The target is a DUF4375 domain-containing protein from a Rhodobiaceae bacterium.

Target sequence: MNKNMPACEQDPEKFKYLIQVIKDLLVTQIILTKKSGGQLLNEGEFINTLPKKKFIYGYLTGFITCFLQITIFNDTVSINKALLSFFHGFYGKKQAITIISNTQKYYKEGKLYKEGFETGYNESKELQEGPEDTLITGLAKYLESIEKK

Starting binder, a nanobody numbered sequentially along its chain: EVQLVESGGGLVQAGDSLRLSCTASGRTSSIYLTAWFRQAPGKEREFVSVILWVNDKTDYADSVRGRFSISADSAKNTVYLQMNSLKPEDTAVYYCAVTTRYRKTPSSDPSDYDHWGQGTQVTVSS

In silico complex, binder last:
């Protein structure tokens, strides 16, 4: 038994399930915003249309990290693989690599990245610890706020 | 949409073991809890066991704790109920049920489950 193997390699089907759960939770926020102010997007598909905003980078990172921390996929490799998958899906491969490579810089220099991270992390934590009917809205609210300009 | 198929029921002797399976098809990423309930003739349906798919947290009715074990296999979209040290009182139709609303904790409340299988008979003779 190789205990050093990342959890995402030990149980790839459960990892895939959890990636889809997270995707459904995040895409629901995106669809609601687009339906309110733009073209309707297909539910359940990755969307390559998210704005290039530090708040969103932080939100996704915080939400996904916290969500996986309560599972066996709490190792660094598994979390980074998930983050890369979501940033690829929303922004494409080249931009995803850029965002992930600059995470420490964004955190240090970007007030909006920190706010996004804390919002996403805390909403994922509330899903774990709050009422069963907890709603996550932080991404949707941010997207709506930048569309009103 | 989700469909559930139970299997593994039958007639056994007291003290024997039996494994039930509940296989899901359709949009299985929307399943958060899978539970087993049972109903003996003339009795109300009662909770047996539940597993939360997100983190494999489980719960059991006191009457089966230590004898029954629930597990999930994501590759097969299947939940198993391993039943050991069976007693005549375990005789019932066993139903699997799922909830498709996000859940973070197991639930023993049948009203929390929105899809149900048809049931499989387990009979334990003395």
């Amino acid at each position: 038994m190789n205990k050093n193997m990342p959890a995402c390699e030990q149980d790839p089907e459960k990892f895939k399930y959890l990636i889809q759960v997270i995707k459904d939770l995040l895409v629901t926020q995106i669809i609601l915003t687009k339906k309110s102010g733009g073209q309707l997007l297909n539910e359940g598909e990755f969307i390559n249309t998210l704005p290039k905003k530090k708040f969103i980078y932080g939100y996704l990172t915080g939400f996904i990290t916290c969500f996986l921390q309560i599972t066996i996929f709490n190792d660094t490799v598994s979390i980074n693989k998930a983050l890369l998958s979501f940033f690829h899906g929303f922004y494409g491969k080249k931009q995803a690599i850029t965002i992930i490579s600059n995470t420490q810089k964004y955190y240090k220099e970007g007030k909006l990245y920190k706010e996004g991270f804390e919002t996403g992390y805390n909403e994922s934590k509330e899903l774990q610890e709050g009422p069963e009917d907890t709603l996550i809205t932080g991404l949707a609210k941010y997207l709506e706020s930048i569309e009103k300009k | 949409e989700v469909q559930l198929v139970e299997s593994g029921g039958g007639l056994v002797q007291a003290g024997d073991s039996l494994r039930l399976s509940c296989t899901a098809s359709g949009r299985t990423s929307s399943i958060y809890l899978t539970a087993w309930f049972r109903q003996a003739p003339g009795k109300e349906r009662e909770f047996v066991s539940v597993i939360l798919w997100v983190n494999d947290k489980t719960d059991y009715a006191d009457s089966v704790r230590g004898r029954f074990s629930i597990s999930a296999d994501s590759a097969k979209n299947t939940v198993y109920l391993q039943m050991n040290s069976l007693k005549p009182e375990d005789t019932a139709v066993y139903y699997c049920a799922v909830t498709t609303r996000y859940r973070k904790t197991p639930s023993s409340d049948p009203s929390d489950y929105d899809h149900w299988g048809q049931g499989t008979q387990v009979t334990v003779s003395s």

All structures and outcomes here are computed predictions, not experimental measurements.

## Variant 1: positions 54 and 102

We change the binder's V to T at position 54 in CDR2 and Y to T at position 102 in CDR3. V54 rests against target L18 and F67, and Y102 against target F67 and L127. Predicted binding deteriorates sharply versus the reference, meaning the best design so far, here the starting nanobody.

No reliable bound structure emerges, and neither substitution is kept. Small, polar threonines probably cover these hydrophobic residues poorly.

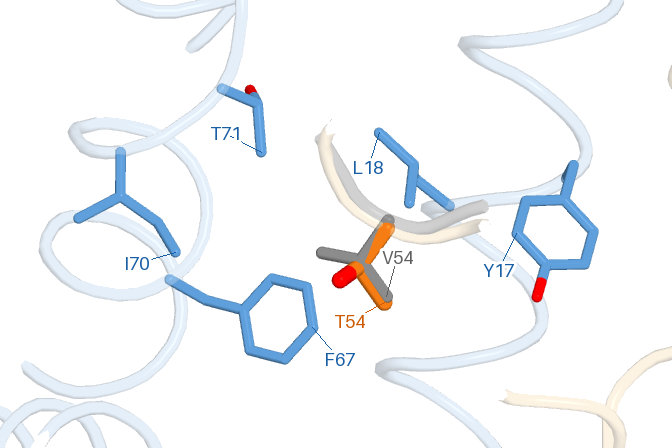
V to T at position 54 near target L18 and F67, with the old side chain gray, the new one orange and target residues blue. Here and below, any dashes link polar atoms that lie close in one sampled model; the text goes by what most predictions agree on, which may be fewer bonds.

## Variant 2: positions 27, 54, 102 and 104

We change R to N at position 27 in CDR1, V to L at 54, Y to I at 102 and K to L at 104. R27 forms a salt bridge with target D24, V54 and Y102 share target F67, and K104 hydrogen-bonds to the target backbone at G130 and P131. Once these substitutions are made, the binder is expected to grip far more loosely than the reference.

Its placement is uncertain, and we discard it. Leucine's side chain cannot donate hydrogen bonds, one of several possible causes.

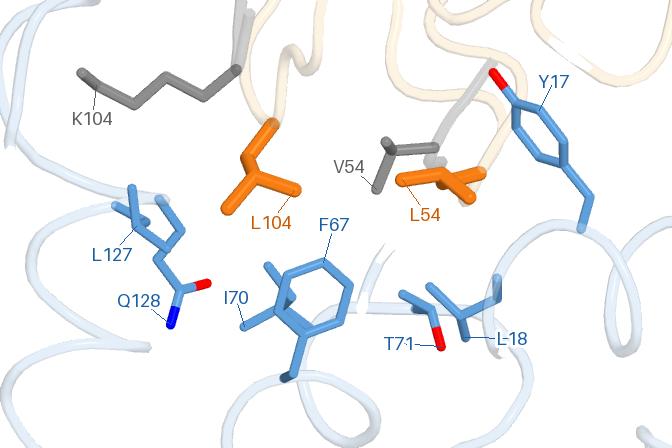
K to L at position 104 and V to L at 54, with target L18, F67, L127 and Q128.

## Variant 3: positions 54 and 102

We change V to I at position 54 and Y to L at 102, the pair that meets target L18, F67 and L127. Incorporating them is predicted to reduce affinity, so the reference stands.

I54 retains target L18 and L102 retains target L127, but neither reaches F67, and binder K104 stops packing against target G130. Thinner hydrophobic coverage may explain the loss.

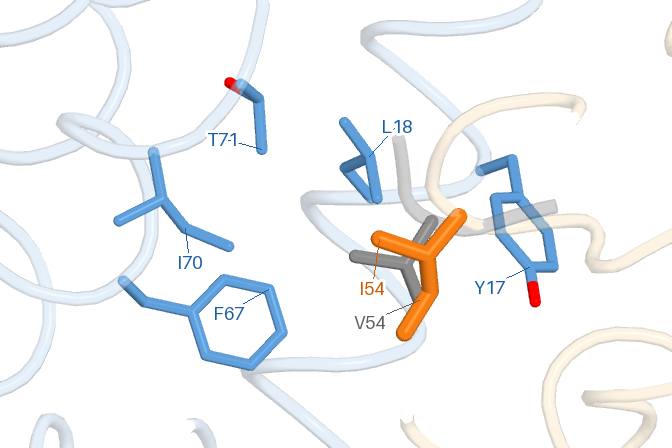
V to I at position 54, with target L18 and F67.

## Variant 4: positions 32, 55 and 56

We change Y to M at position 32, N to M at 55 and D to N at 56. Y32 sits against target V21, N55 grazes target I70, and D56 forms a salt bridge with target K14. Benchmarked against the reference, this variant ranks lower for predicted binding and is dropped.

The binder shifts, with M32 meeting target Y17 and M55 meeting target I70 and T71. The salt bridge disappears, as do backbone hydrogen bonds from binder I31 and W53 to target Y17 and K14. The new contacts apparently fail to compensate.

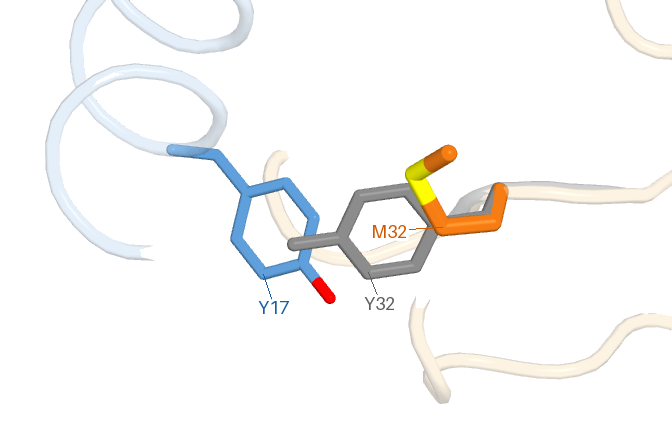
Y to M at position 32 beside target Y17, with the old binder laid onto the new pose.

## Variant 5: positions 29, 54 and 110

We change S to G at position 29, V to I at 54 and P to E at 110. S29 touches target Q20, V54 touches target L18 and F67, and P110 has no consistent partner. The variant gains predicted affinity and becomes the reference.

G29 only brushes target D24, I54 keeps target L18, and E110 makes no steady contact. However, binder S30 now packs against target V21 and hydrogen-bonds to D24. Glycine's flexibility may let CDR1 settle closer, although no substitution is tested alone.

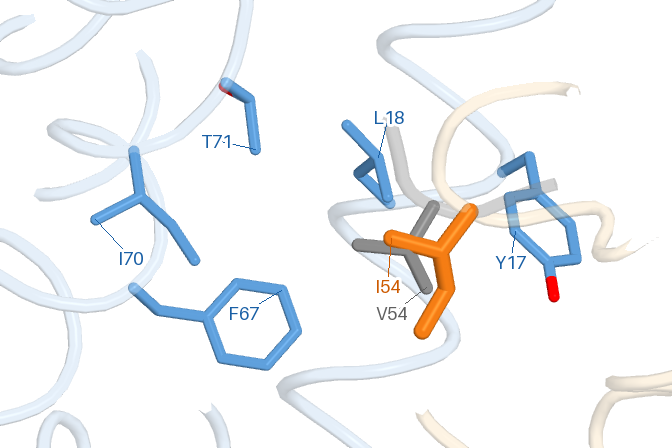
V to I at position 54, with target Y17, L18 and F67.

## Variant 6: positions 27, 30, 32 and 103

We change R to Y at position 27, S to T at 30, Y to W at 32 and R to I at 103. In this reference, R27 merely grazes target E43, S30 and Y32 meet target V21, and R103 forms a salt bridge with target E132. The prediction is that these substitutions make the nanobody bind much worse.

The variant has no dependable pose and is set aside. Tryptophan may crowd the target helix, while isoleucine cannot pair with a negative charge.

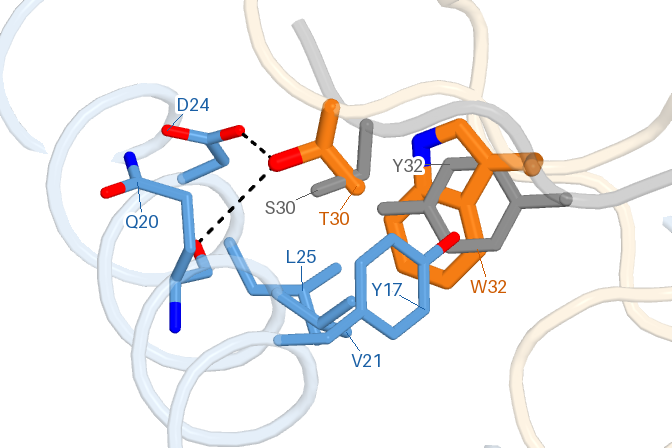
S to T at position 30 and Y to W at 32, with target V21 and D24.

## Variant 7: positions 29 to 32

We change G to R at position 29, S to T at 30, I to V at 31 and Y to L at 32. This CDR1 stretch lies along target Y17, V21 and D24. Predicted binding holds about steady, and the reference stays.

R29 skims target D24 and T28, T30 and V31 preserve the hydrogen bonds to target D24 and Y17, and L32 still covers target V21. Extra packing, of T30 on target Y17 and Y102 on target V21, brings no clear gain. The loop seems to accept different side chains when its main contacts survive.

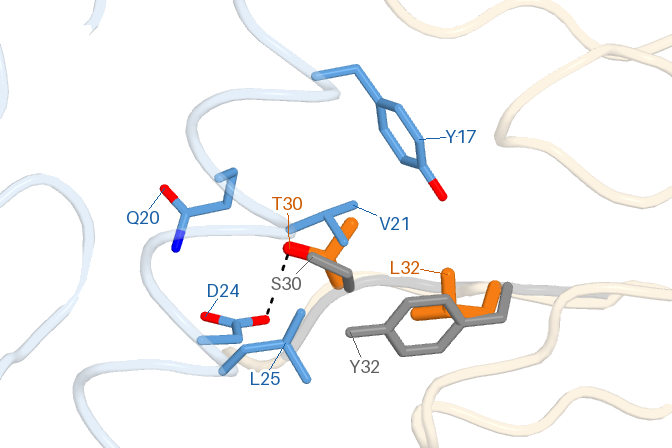
S to T at position 30 and Y to L at 32, with target Y17, V21 and D24.

## Variant 8: positions 27, 32 and 102

We change R to N at position 27, Y to F at 32 and Y to P at 102. R27 brushes target E43, Y32 meets target V21, and Y102 rests on target L25, F67 and L127. With these in place, the binder is expected to hold the target far more loosely than the reference.

No trustworthy complex results, so we keep none. Proline removes the aromatic ring and constrains the backbone, either of which could disrupt CDR3.

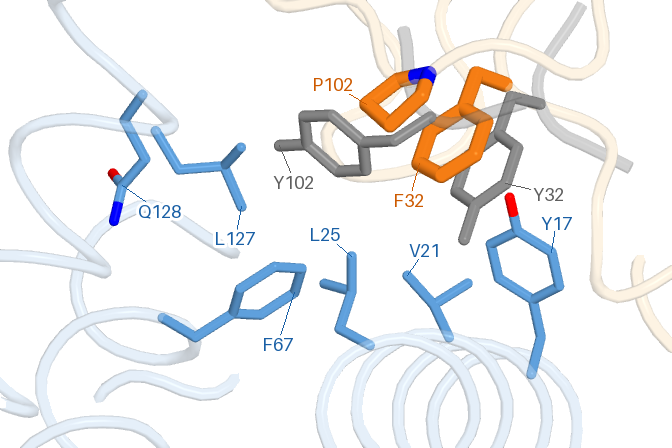
Y to P at position 102 and Y to F at 32, with target V21, L25, F67 and L127.

## Variant 9: positions 32 and 56

We change Y to F at position 32, against target V21, and D to Q at 56, the partner of target K14. Incorporating both lowers computed affinity, and the reference is unchanged.

F32 still covers target V21, but Q56 has no steady contact, and framework residue S74 loses target E13. The missing salt bridge is a plausible cause, since neutralizing D56 also accompanies the decline in variant 4.

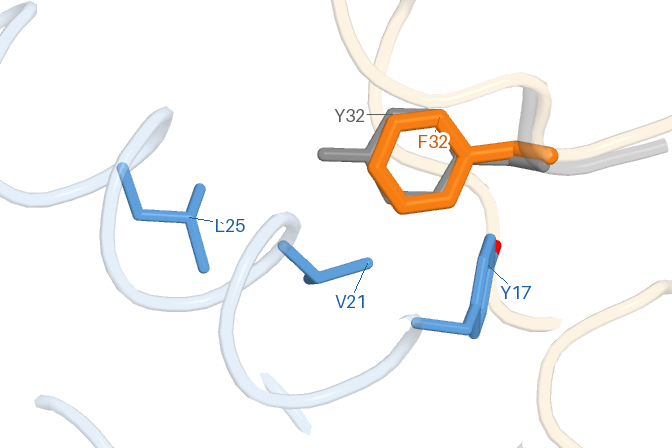
Y to F at position 32, with target Y17, V21 and L25.

## Variant 10: positions 27, 31, 32 and 103

We change R to E at position 27, I to G at 31, Y to F at 32 and R to H at 103. R27 grazes target E43, I31's backbone bonds to target Y17, Y32 touches target V21, and R103 pairs with target E132. Compared with the reference, the variant ranks far lower for modelled binding.

It cannot be placed reliably and is dropped. Mostly neutral histidine probably replaces arginine poorly opposite a glutamate, and glycine may loosen CDR1.

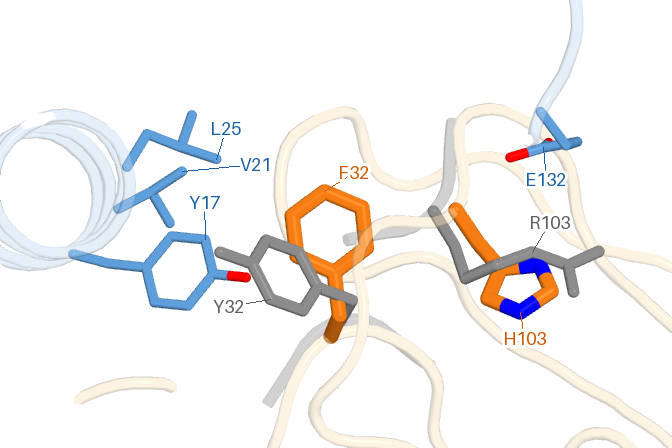
Y to F at position 32 and R to H at 103, laid onto the earlier pose beside target V21 and E132.

## Variant 11: positions 56 and 102

We change D to T at position 56 and Y to R at 102. D56 pairs with target K14, while Y102 covers target L25, F67 and L127. The variant loses much of its predicted affinity and is not kept.

Its bound geometry is unresolved. Removing a salt bridge while placing a charge on a hydrophobic patch could be doubly costly.

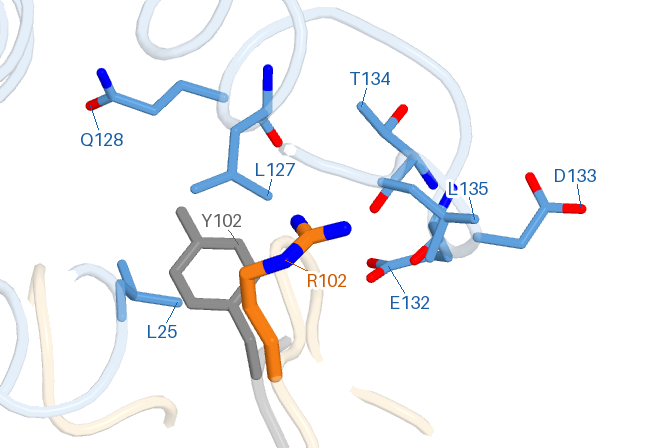
Y to R at position 102, laid onto the earlier pose near target L25, L127 and E132.

## Variant 12: positions 101 and 104

We change R to K at position 101 and K to H at 104. R101 has no regular target contact, whereas K104 hydrogen-bonds to the target backbone at L127, G130 and P131. Together they are predicted to make the nanobody bind better, and both enter the reference.

K101 likewise lacks a steady partner. H104 lies against target L127, Q128, E129 and E132 and bonds to the backbone of Q128 and G130. Its compact polar ring may suit this helix end, though a contribution from K101 cannot be excluded.

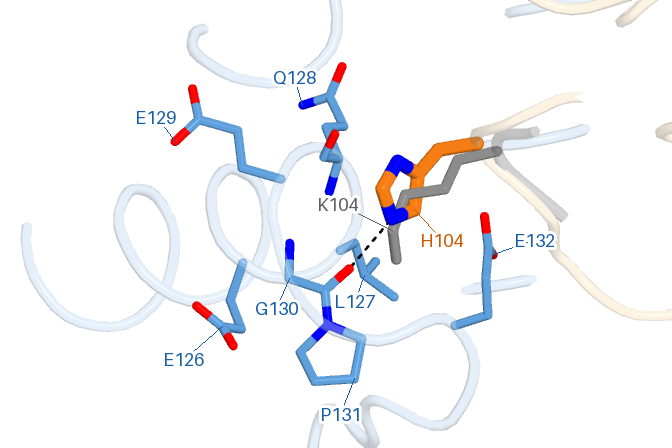
K to H at position 104, with target residues E126 through E132.

## Variant 13: positions 32, 102 and 105

We change Y to F at position 32, Y to A at 102 and T to P at 105. Y32 meets target V21, Y102 meets target L25, F67 and L127, and T105 hydrogen-bonds to target E132 through backbone and side chain. Computed binding deteriorates greatly versus the reference, which we retain.

No convincing pose is found. Alanine probably leaves the hydrophobic patch uncovered, and proline lacks both threonine's hydroxyl and its backbone NH.

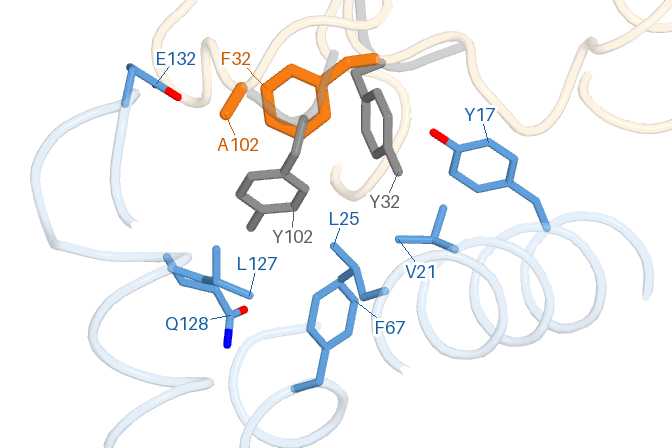
Y to A at position 102 and Y to F at 32, laid onto the earlier pose near target V21, F67 and L127.

## Variant 14: positions 29, 30, 52 and 109

We change G to S at position 29, S to P at 30, L to E at 52 and D to R at 109. G29 brushes target D24, S30 hydrogen-bonds to it, and the other two lack steady contacts. Once these are made, the binder is expected to grip more tightly, and this variant becomes the reference.

P30 trades those hydrogen bonds for packing against target Y17, Q20, V21 and D24. S29 still only brushes the target, and E52 and R109 find no steady partner. Elsewhere, I54 reaches target F67 and N55 bonds to the backbone of target I70. Proline may both stiffen CDR1 and fit the helix surface, but the gain belongs to the whole set.

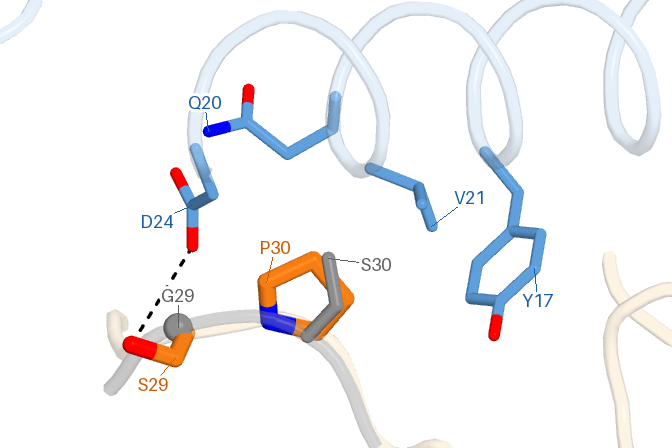
S to P at position 30 and G to S at 29, with target Y17, Q20, V21 and D24.

## Variant 15: positions 55, 104 and 105

We change N to D at position 55, H to L at 104 and T to N at 105. N55 hydrogen-bonds to target I70, H104 to target Q128 and G130, and T105 to target E132. Incorporating the three is predicted to cut affinity severely, so none is kept.

The new contacts cannot be read with confidence. Aspartate and leucine side chains cannot donate hydrogen bonds to backbone carbonyls, which may explain the decline.

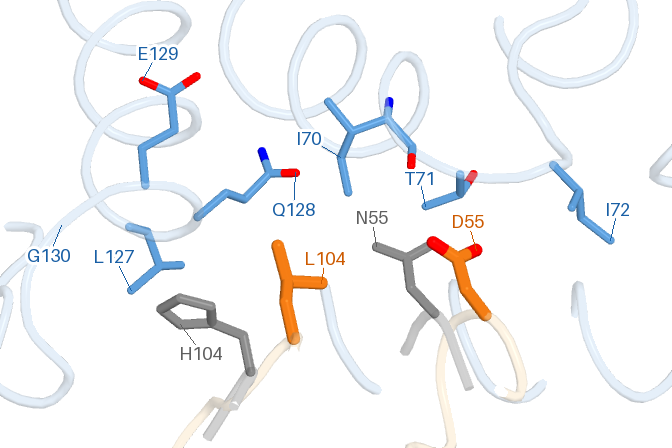
H to L at position 104 and N to D at 55, with target I70, Q128 and G130.

## Variant 16: positions 30, 55 and 102

We change P to H at position 30, N to S at 55 and Y to E at 102. P30 nestles against the target helix around V21, N55 bonds to target I70, and Y102 covers target L25 and L127 and bonds to the latter's backbone. Set against the reference, the variant ranks far lower for predicted binding.

It lacks a credible pose and is rejected. Glutamate probably suits the leucines poorly, and histidine may not fit proline's space.

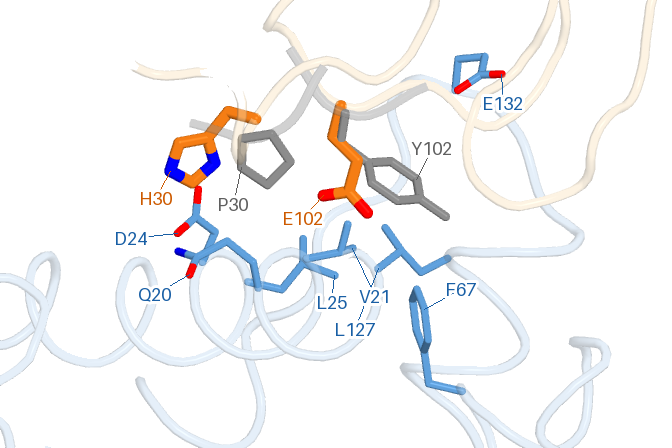
Y to E at position 102 and P to H at 30, laid onto the earlier pose near target V21, L25 and L127.

## Variant 17: positions 30, 99, 104 and 109

We change P to S at position 30, T to N at 99, H to K at 104 and R to D at 109. P30 touches target Y17, Q20, V21 and D24, H104 lies along target Q128 to E132, and the others have no steady contact. The variant suffers a large loss of predicted affinity and is discarded.

Its pose is uncertain. Three substitutions restore starting residues and may undo earlier gains, but N99 could also disturb CDR3. The contacts do not settle which matters.

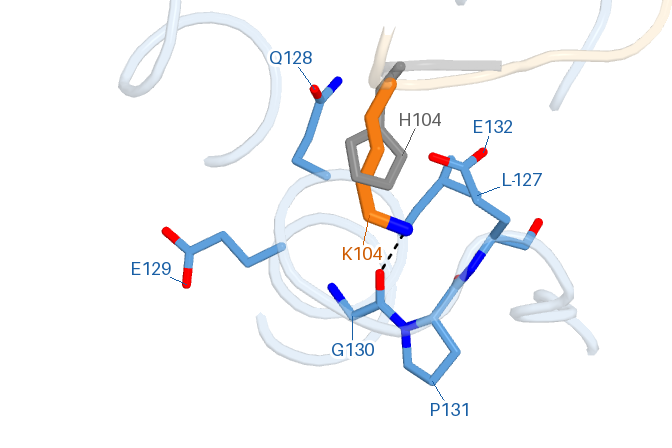
H to K at position 104, with target residues L127 through E132.

## Variant 18: positions 54, 55, 56 and 102

We change I to K at position 54, N to V at 55, D to E at 56 and Y to E at 102. I54 covers target L18 and F67, N55 bonds to target I70, D56 pairs with target K14, and Y102 covers target L25 and L127. These substitutions are predicted to make the nanobody bind far worse, and the reference stands.

No reliable complex emerges, plausibly because two hydrophobic contacts receive charged side chains at once.

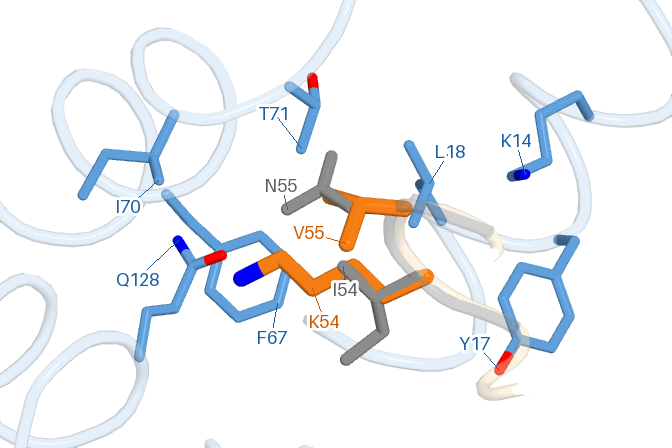
I to K at position 54 and N to V at 55, laid onto the earlier pose near target L18, F67 and I70.

## What the predictions favor

The best design is variant 14, which also carries substitutions from variants 5 and 12 and is predicted to bind far better than the start. It differs from the start by P30, E52, I54, K101, H104, R109 and E110.

Final sequence: EVQLVESGGGLVQAGDSLRLSCTASGRTSPIYLTAWFRQAPGKEREFVSVIEWINDKTDYADSVRGRFSISADSAKNTVYLQMNSLKPEDTAVYYCAVTTKYRHTPSSRESDYDHWGQGTQVTVSS

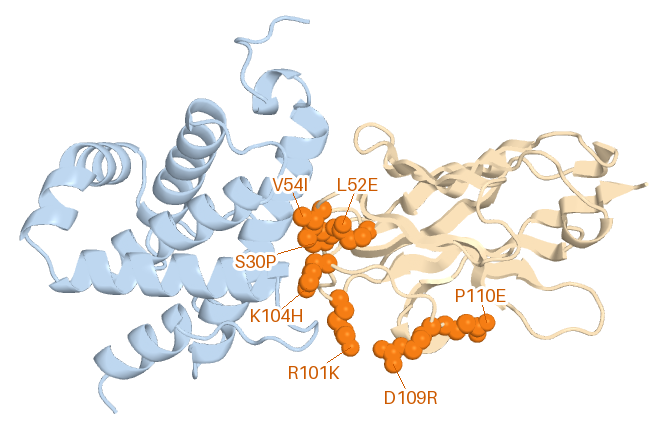
The final complex, with the target pale blue, the binder pale orange and side chains that differ from the start as orange spheres.

Because every variant combines substitutions, preferences at single positions are inferences. Against the target's hydrophobic residues, the predictions favor proline at binder position 30, tyrosine or possibly leucine at 32, isoleucine or valine at 54, and tyrosine at 102. Every variant replacing Y102 fares worse. Binder I31 and W53 add backbone hydrogen bonds to target Y17 and K14.

Around this packing, the predictions favor matched charges, with D56 facing target K14 and R103 facing target E132. They also favor hydrogen-bond donors: N55 for the backbone of target I70, H104 for that of target Q128 and G130, and T105 for target E132.

They argue against polar or charged residues at binder position 54, small, aliphatic or charged residues at 102, leucine at 104, and giving up the salt bridge at 56 or 103.